# Reading a minibinder interface on an L,D-transpeptidase

The target was an L,D-transpeptidase catalytic domain-containing protein from Bacillota: MAYQIFISVGKKRMTVTRNGRTIRRYPIAVGKMLTPTPVGTYTIINKQPNPGGPFGVMWMGLSAPHYGIHGTNDPSSIGKNVSKGCIRMFNKDVLELSRMVPVGTRVYIGR

The starting design was a 73-residue minibinder: MLKSFEEYFEEMKKTAKKQGVKLTPEGEKELRKIYEEAVKEHGKDAESVEHVLYGMFVQMLINKEKYEKYLKQ

In silico complex, binder last:
Amino acid sequence: MAYQIFISVGKKRMTVTRNGRTIRRYPIAVGKMLTPTPVGTYTIINKQPNPGGPFGVMWMGLSAPHYGIHGTNDPSSIGKNVSKGCIRMFNKDVLELSRMVPVGTRVYIGR
Amino acid sequence: MLKSFEEYFEEMKKTAKKQGVKLTPEGEKELRKIYEEAVKEHGKDAESVEHVLYGMFVQMLINKEKYEKYLKQ
């Protein structure tokens, strides 16, 4: 089972593939401060359920320092460039994603 | 709206307890320092302050051995 995650910063959308086939698409929030980790390839390196606060119900760290995919305590921000943080998802979506993809999953971030 | 450090710290203590760990007095002091520095840098921008504060807290939860001074099992 080979999962891959594709993130479009410009479209504020995440696409998940399994064996090359799209199986999910999610709306995301991105931050203005995502420019330090622009177009690139990363992996999920850890997961922390229920970290609380702005991270909502799930944190998944990426192979870039201090960068992650996480939930939110502000769902109205999804689909916007308003965060100074990482990739933000609805809590229901990040929970589904975390159950689906293992640590080590490749994450491609592009424009 | 920006919460006080005490309000955020109570939330973090509850999270730690649910995960079988306890924030130490050294952990409280360090998180307070981070909160105060974040407020100095970002003012009452709750999103920025929370991101910095909870960013450190989540690293403690992930890397318990590295942060054993601040977070005991």

The site combined target strand residues, including N46, Q48, W59 and R88, with loops spanning N50 to F55 and V82 to C86. The binder met this surface mainly through helix 3, helped by Q19 on helix 1. All structures and outcomes here were computed, and none was tested experimentally. Each mutant was built on and compared with the current lead, the best design up to that point, initially the starting design.

## 1. E47→V + E50→D

On binder helix 3, E47 formed a salt bridge with target R88, and E50 rested against target P54. For this mutant, predicted affinity stayed about level with the current lead, so neither substitution was kept. V47 only grazed target S83 and R88, D50 still met target P54, and binder H51 gained a hydrogen bond to target R88, which may have offset the lost salt bridge.

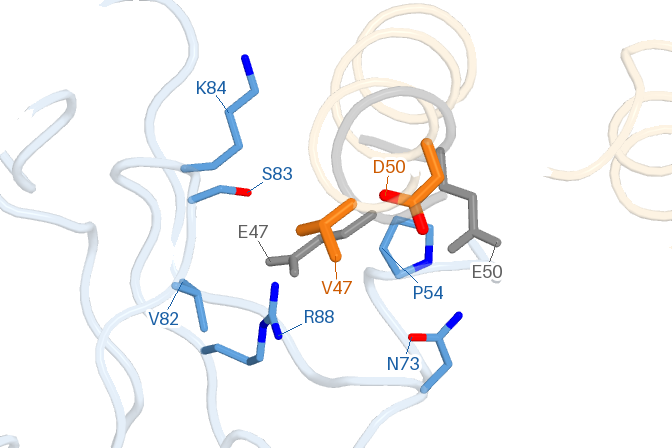
E47→V + E50→D near target P54, S83 and R88, with old side chains gray, new ones orange and target residues blue. Throughout, dashed lines are the polar contacts of just the one model drawn; only those that persist from model to model count as bonds in the text.

## 2. S48→E + V58→Y

Binder S48 hydrogen-bonded to target K84, while V58, further along helix 3, nestled among target Q48, P51, F55 and W59. Following these substitutions, the modelled complex was far less stable, and both were dropped. No reliable binding pose emerged. Tyrosine may have been too large for valine's niche, although S48→E could have contributed.

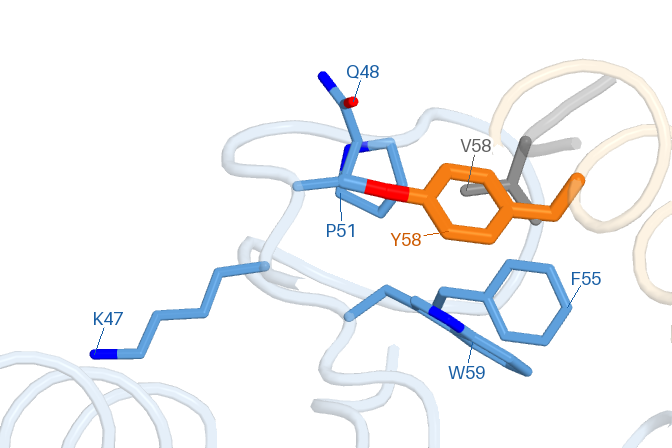
V58→Y among target Q48, P51, F55 and W59.

## 3. Q19→M + L61→S

Binder Q19 hydrogen-bonded to target Q48 and the backbone of target P49 and N50; L61, on helix 3, leaned on target Q48. In predicted binding, the mutant was impaired, and it was set aside. M19 lay against target Q48 and P51 without hydrogen bonds, S61 scarcely reached target Q48, and binder V58 lost its packing there. Either the missing bonds or the thinner packing could explain the decline.

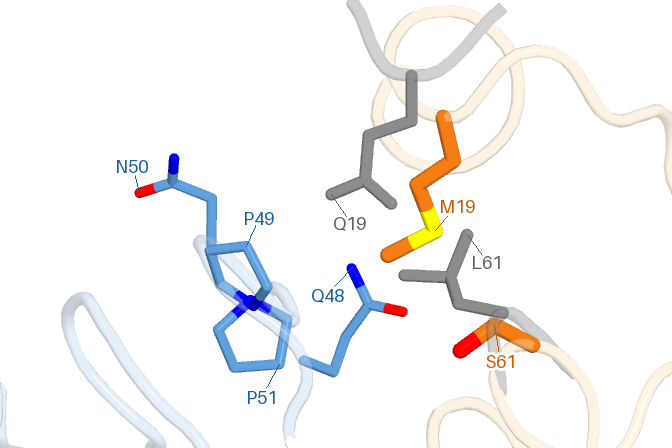
Q19→M + L61→S beside target Q48, P49, N50 and P51.

## 4. E50→M + Y54→L

Binder E50 touched target P54, and Y54, a helical turn away, lay along the target loop from G52 to F55. Swapped into the current lead, the pair severely impaired predicted binding and was discarded. The binder could not be placed with confidence. Glycines leave backbone exposed, and a flat ring probably covered that surface better than branched leucine could.

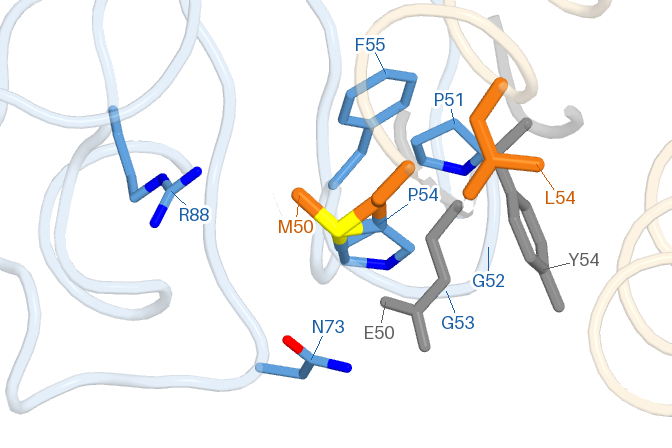
E50→M + Y54→L near target G52, G53, P54 and F55.

## 5. Y54→N + V58→W

Binder Y54 covered the target's G52 to F55 loop, and V58 filled the neighbouring niche. After these substitutions, the binder was expected to hold the target far more loosely than the current lead, which stayed in place. With no dependable pose, the cause remained uncertain: removing a ring at one position and crowding the other were both plausible.

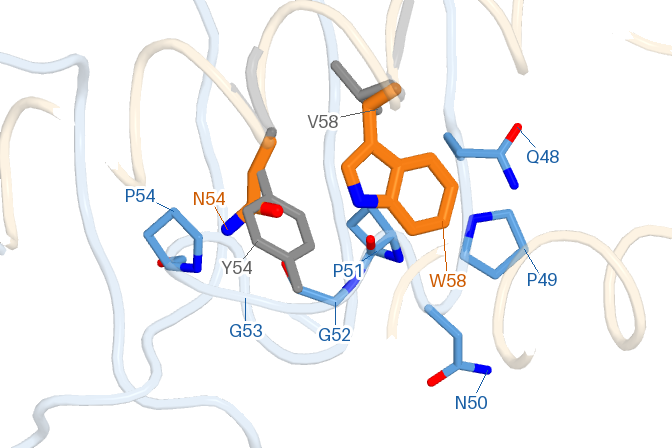
Y54→N + V58→W, with the mutant laid onto the earlier design's pose, beside target Q48 through P54.

## 6. Q19→Y + Y54→Q + I62→Y

Binder Q19 bonded to target Q48 through N50, Y54 lay on the target's glycine loop, and I62, on helix 3, contacted target N46 and Q48. Compared with the current lead, the combination was predicted to reduce affinity sharply and was rejected. No trustworthy pose was found. Losing the ring at binder position 54 was again a suspect, though either new tyrosine might have fitted poorly.

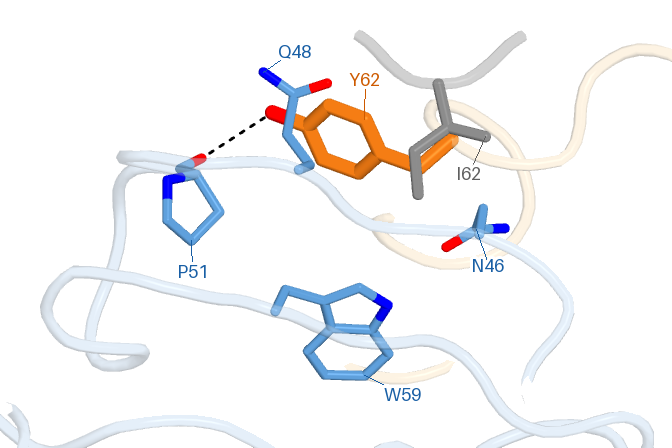
I62→Y near target N46, Q48, P51 and W59.

## 7. E47→Q + V58→N

Binder E47 paired with target R88, and V58 sat against target Q48, P51, F55 and W59. For this mutant, predicted affinity fell, leaving the current lead unchanged. Q47 merely brushed target V82 and R88, while N58 retained only target P51 and F55. Since mutant 1 had tolerated losing the salt bridge, a polar amide in a largely hydrophobic niche seemed the likelier cost.

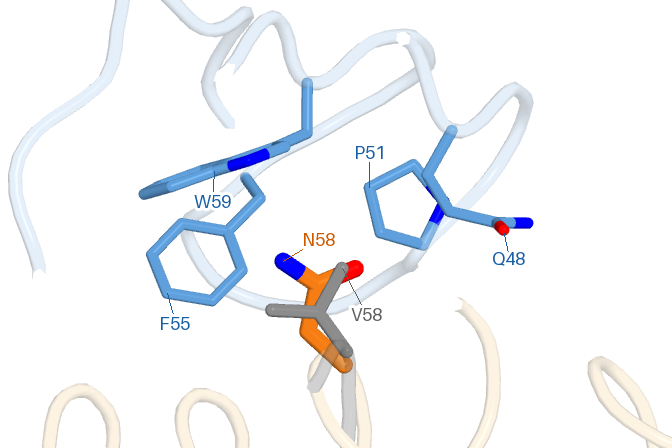
V58→N among target Q48, P51, F55 and W59.

## 8. P25→K + Y54→W

Binder P25, on helix 2, had no lasting target contact, whereas Y54 covered target G52 to F55. Following these substitutions, the modelled complex was more stable, and the mutant became the current lead. K25 stayed off the interface, and W54 met the same loop residues. The broader indole ring probably covered them better, although replacing proline might also have steadied helix 2.

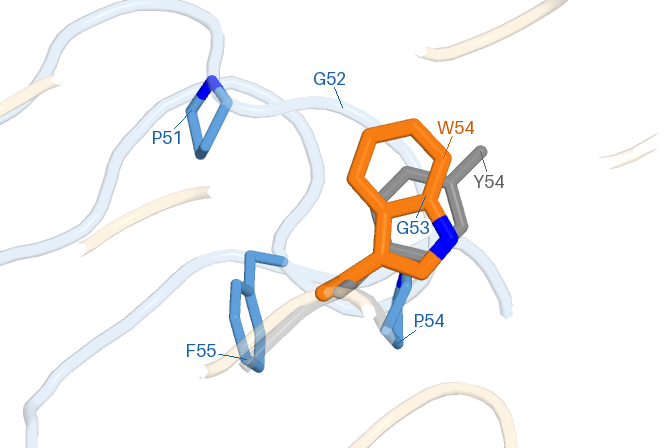
Y54→W against target P51 through F55.

## 9. V58→Y + L61→I

Binder V58 occupied the niche lined by target Q48, P51, F55 and W59, with L61 also touching target Q48. In predicted binding, this mutant was badly impaired and went no further. Its pose was unresolved. Every mutant with an aromatic residue at binder position 58 had fared similarly, suggesting limited room, though none carried that substitution alone.

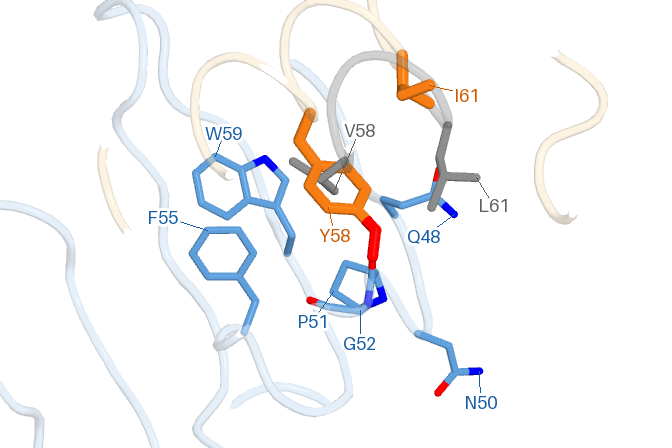
V58→Y + L61→I near target Q48, P51, F55 and W59.

## 10. W54→I + K64→Y

Binder W54 lay across target G52 to F55, while K64, in a binder loop, made no consistent target contact. Introduced into the current lead, these substitutions greatly weakened predicted binding and were abandoned. No convincing pose remained. Because K64 lay outside the interface, loss of the aromatic face at binder position 54 was the more probable cause.

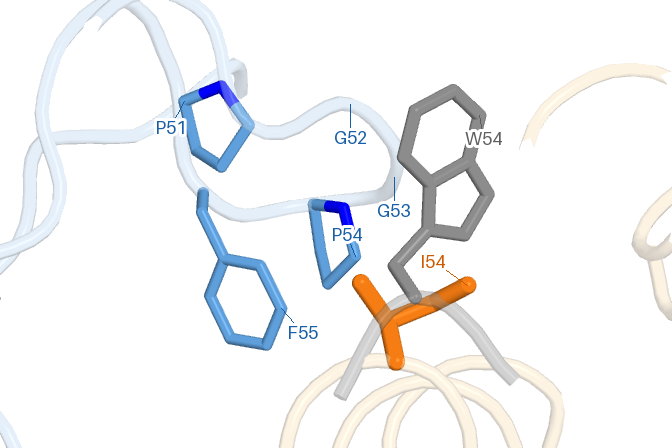
W54→I beside target P51 through F55.

## 11. Q19→K + G55→Y

Binder Q19 hydrogen-bonded to target Q48, P49 and N50, while G55, on helix 3, hardly reached target F55. After these substitutions, the binder was predicted to hold on more tightly, and it became the current lead.

K19 kept a bond to the backbone of target P49. Y55 packed against target W59 and H66 and hydrogen-bonded to the latter's backbone. Filling the space beside glycine probably drove the gain, though the substitutions were not tested separately. Binder E47 also now sat near the like-charged target D74.

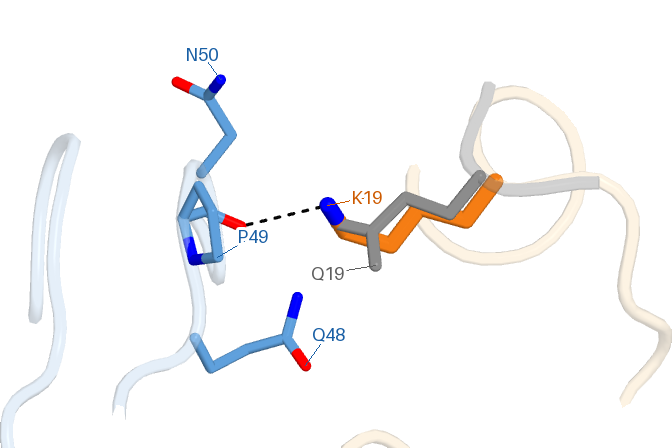
Q19→K beside target Q48, P49 and N50.

## 12. K64→R + Y70→F

Neither binder K64 nor Y70, on helix 4, touched the target steadily. Compared with the current lead, the pair was predicted to roughly preserve affinity and was not adopted. R64 and F70 likewise made no lasting contact, as might be expected of conservative changes outside the interface.

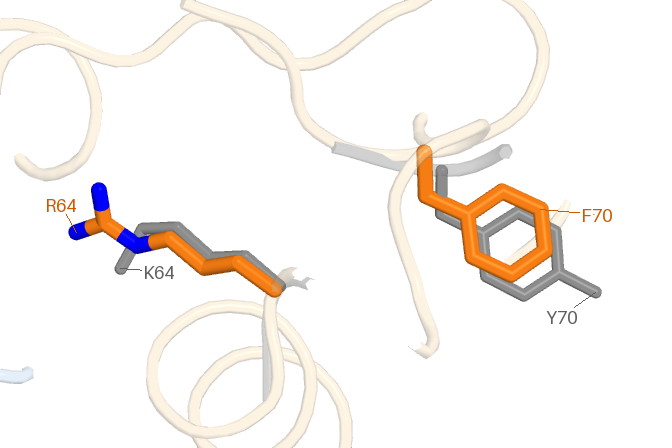
K64→R + Y70→F, with no target residue close enough to draw.

## 13. V52→D + W54→Y

Binder V52, on helix 3, grazed target K84. W54 covered the target's glycine loop and by now also hydrogen-bonded to the backbone of target P51. For this mutant, predicted affinity stayed about level, so the current lead stood.

D52 formed a salt bridge with target K84, which also gained a hydrogen bond from binder H42. Y54 kept the packing but lost the backbone bond, and binder E47 lost both its bond to target S83 and its closeness to target D74. Gains and losses may have cancelled.

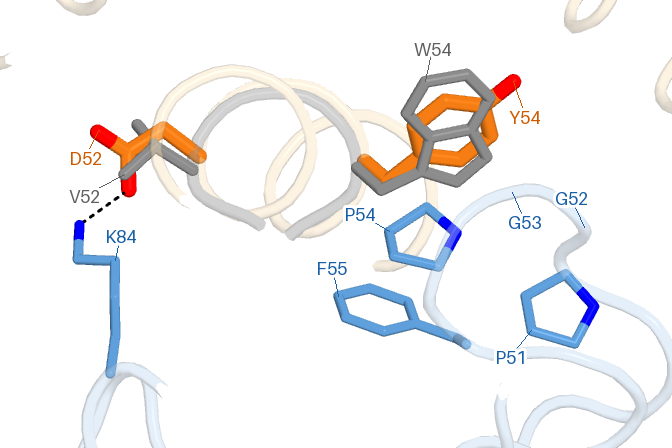
V52→D + W54→Y near target K84 and P51 through F55.

## 14. W54→Y + Y55→K + I62→L

Binder W54 engaged target P51 to F55, Y55 met target W59 and H66, and I62 touched target N46 and Q48. Following these substitutions, the modelled complex was less stable, and none was kept. L62 preserved isoleucine's contacts, but both Y54 and K55 lacked their predecessors' backbone bonds, and K55 reached only target H66. Those losses suggested that the tryptophan and tyrosine pair mattered.

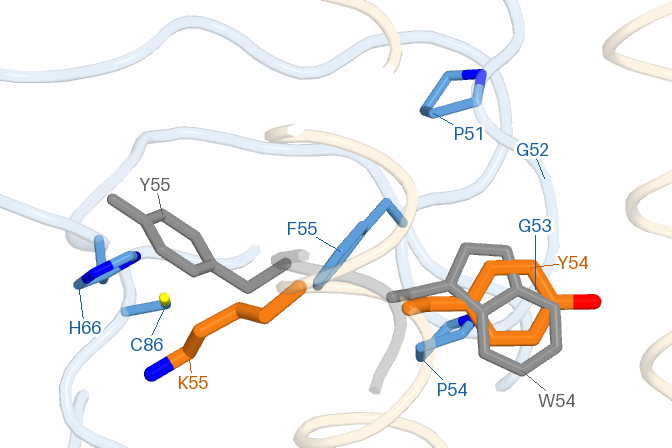
W54→Y + Y55→K near target P51, F55 and H66.

## 15. E47→N + E50→L

Binder E47 paired with target R88 and hydrogen-bonded to target S83, but lay near the negative target D74; E50 rested on target P54. In predicted binding, the mutant was essentially unchanged and was not carried forward. N47 hydrogen-bonded to target S83 and R88, and L50 still met target P54. A neutral amide plausibly gave up attraction and repulsion together.

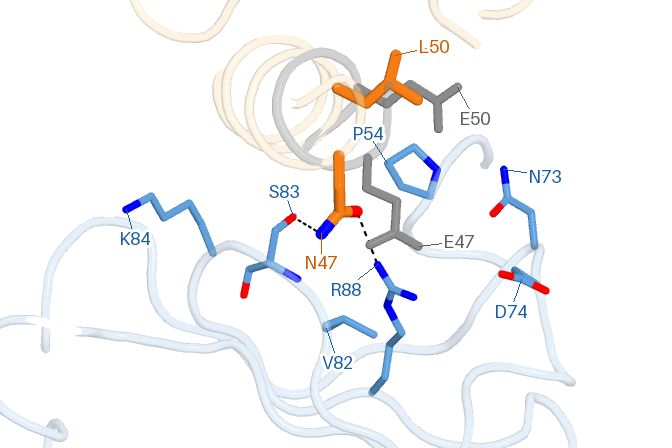
E47→N + E50→L near target P54, D74, S83 and R88.

## 16. E50→D + I62→R

Binder E50 contacted target P54, and I62 lay against target N46 and Q48. Swapped into the current lead, the pair strongly impaired predicted binding and was dropped.

Both new residues kept those partners. However, binder W54 lost its bond to target P51 and L61 its packing on target Q48, while K19 gained a bond to the backbone of target N50. Mutant 1 had tolerated D50, so the long, charged arginine was the likelier cause, perhaps by shifting helix 3.

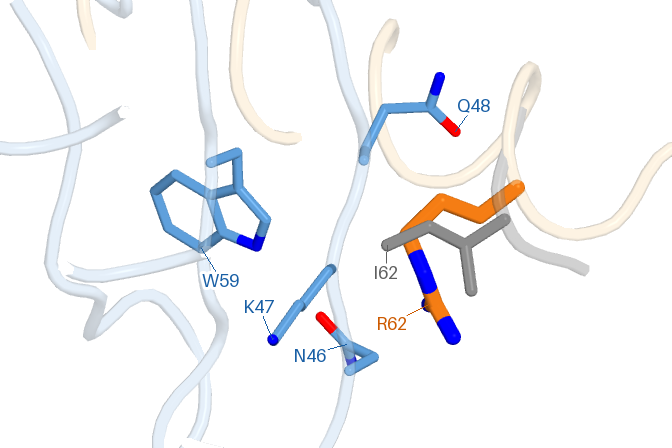
I62→R beside target N46, K47, Q48 and W59.

## 17. K14→E + V21→L + M56→K

Binder K14 on helix 1, V21 in a loop and M56 on helix 3 all lacked persistent target contacts. After these substitutions, the binder was expected to grip the target more tightly, making this mutant the current lead. The new residues also stayed off the interface, and binder V58 stopped packing against target Q48. The contacts did not explain the gain; an effect on the binder's own fold was possible.

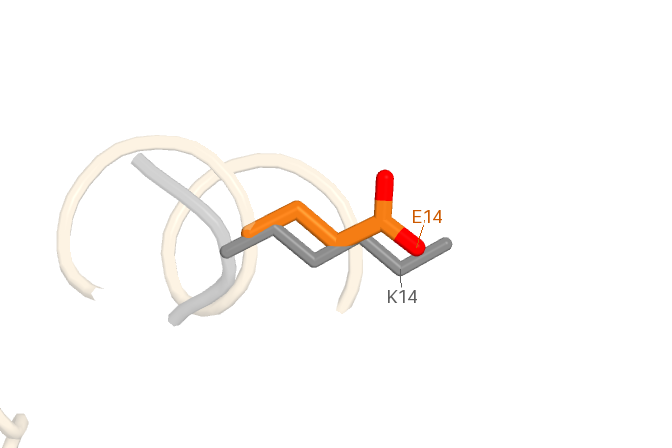
K14→E, with no target residue near enough to draw.

## 18. E50→N + L61→W

Binder E50 touched target P54, and L61 touched target Q48. Compared with the current lead, these substitutions were predicted to reduce affinity greatly and were rejected. N50 still met target P54, and W61 reached target Q48 and P51, but binder H51 and W54 lost their bonds to the backbone of target H66 and P51, respectively. The bulky indole may have levered helix 3 out of position.

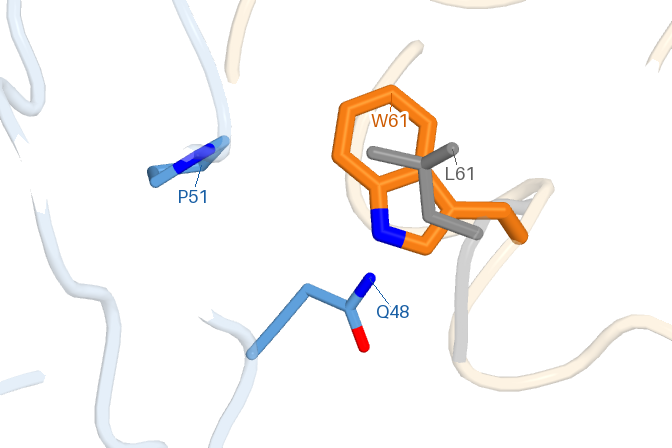
L61→W beside target Q48 and P51.

## The final design and what the target wanted

Mutant 17 was the best overall and was predicted to bind far better than the start. It carried K14→E + Q19→K + V21→L + P25→K + Y54→W + G55→Y + M56→K.

Its sequence was: MLKSFEEYFEEMKETAKKKGLKLTKEGEKELRKIYEEAVKEHGKDAESVEHVLWYKFVQMLINKEKYEKYLKQ

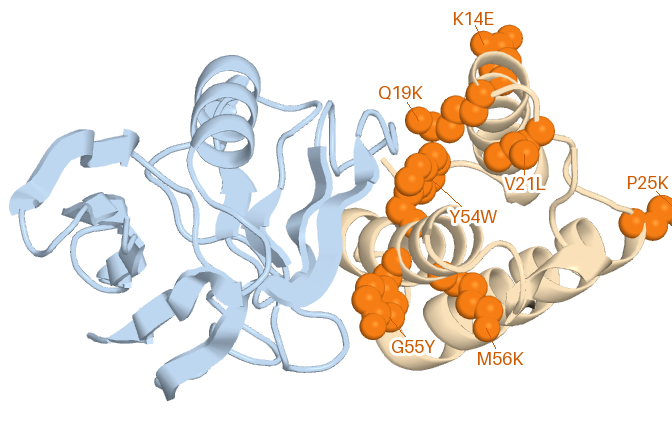
The whole final complex, with the target pale blue, the binder pale orange and side chains that differ from the start as orange spheres.

The predictions favored an interface centred on binder positions 54, 55 and 58. Position 54 suited an aromatic ring over target G52 to F55, with tryptophan adding a bond to the backbone of target P51. Position 55 suited tyrosine reaching target W59 and H66, and position 58 a small hydrophobic residue, valine, against target P51, F55 and W59.

Around that core, they favored medium aliphatic side chains at binder positions 61 and 62 beside target Q48, and a hydrogen-bond donor at 19 for the backbone of target P49 and N50. Binder H51 contacted target F55, H66, K84 and C86 but was never varied, while binder positions 47 and 50 accepted some alternatives.

The predictions argued against non-aromatic residues at binder position 54, bulky or polar ones at 58, lysine at 55, serine or tryptophan at 61, and arginine or tyrosine at 62. Because every mutant combined substitutions, each of these preferences remained an inference.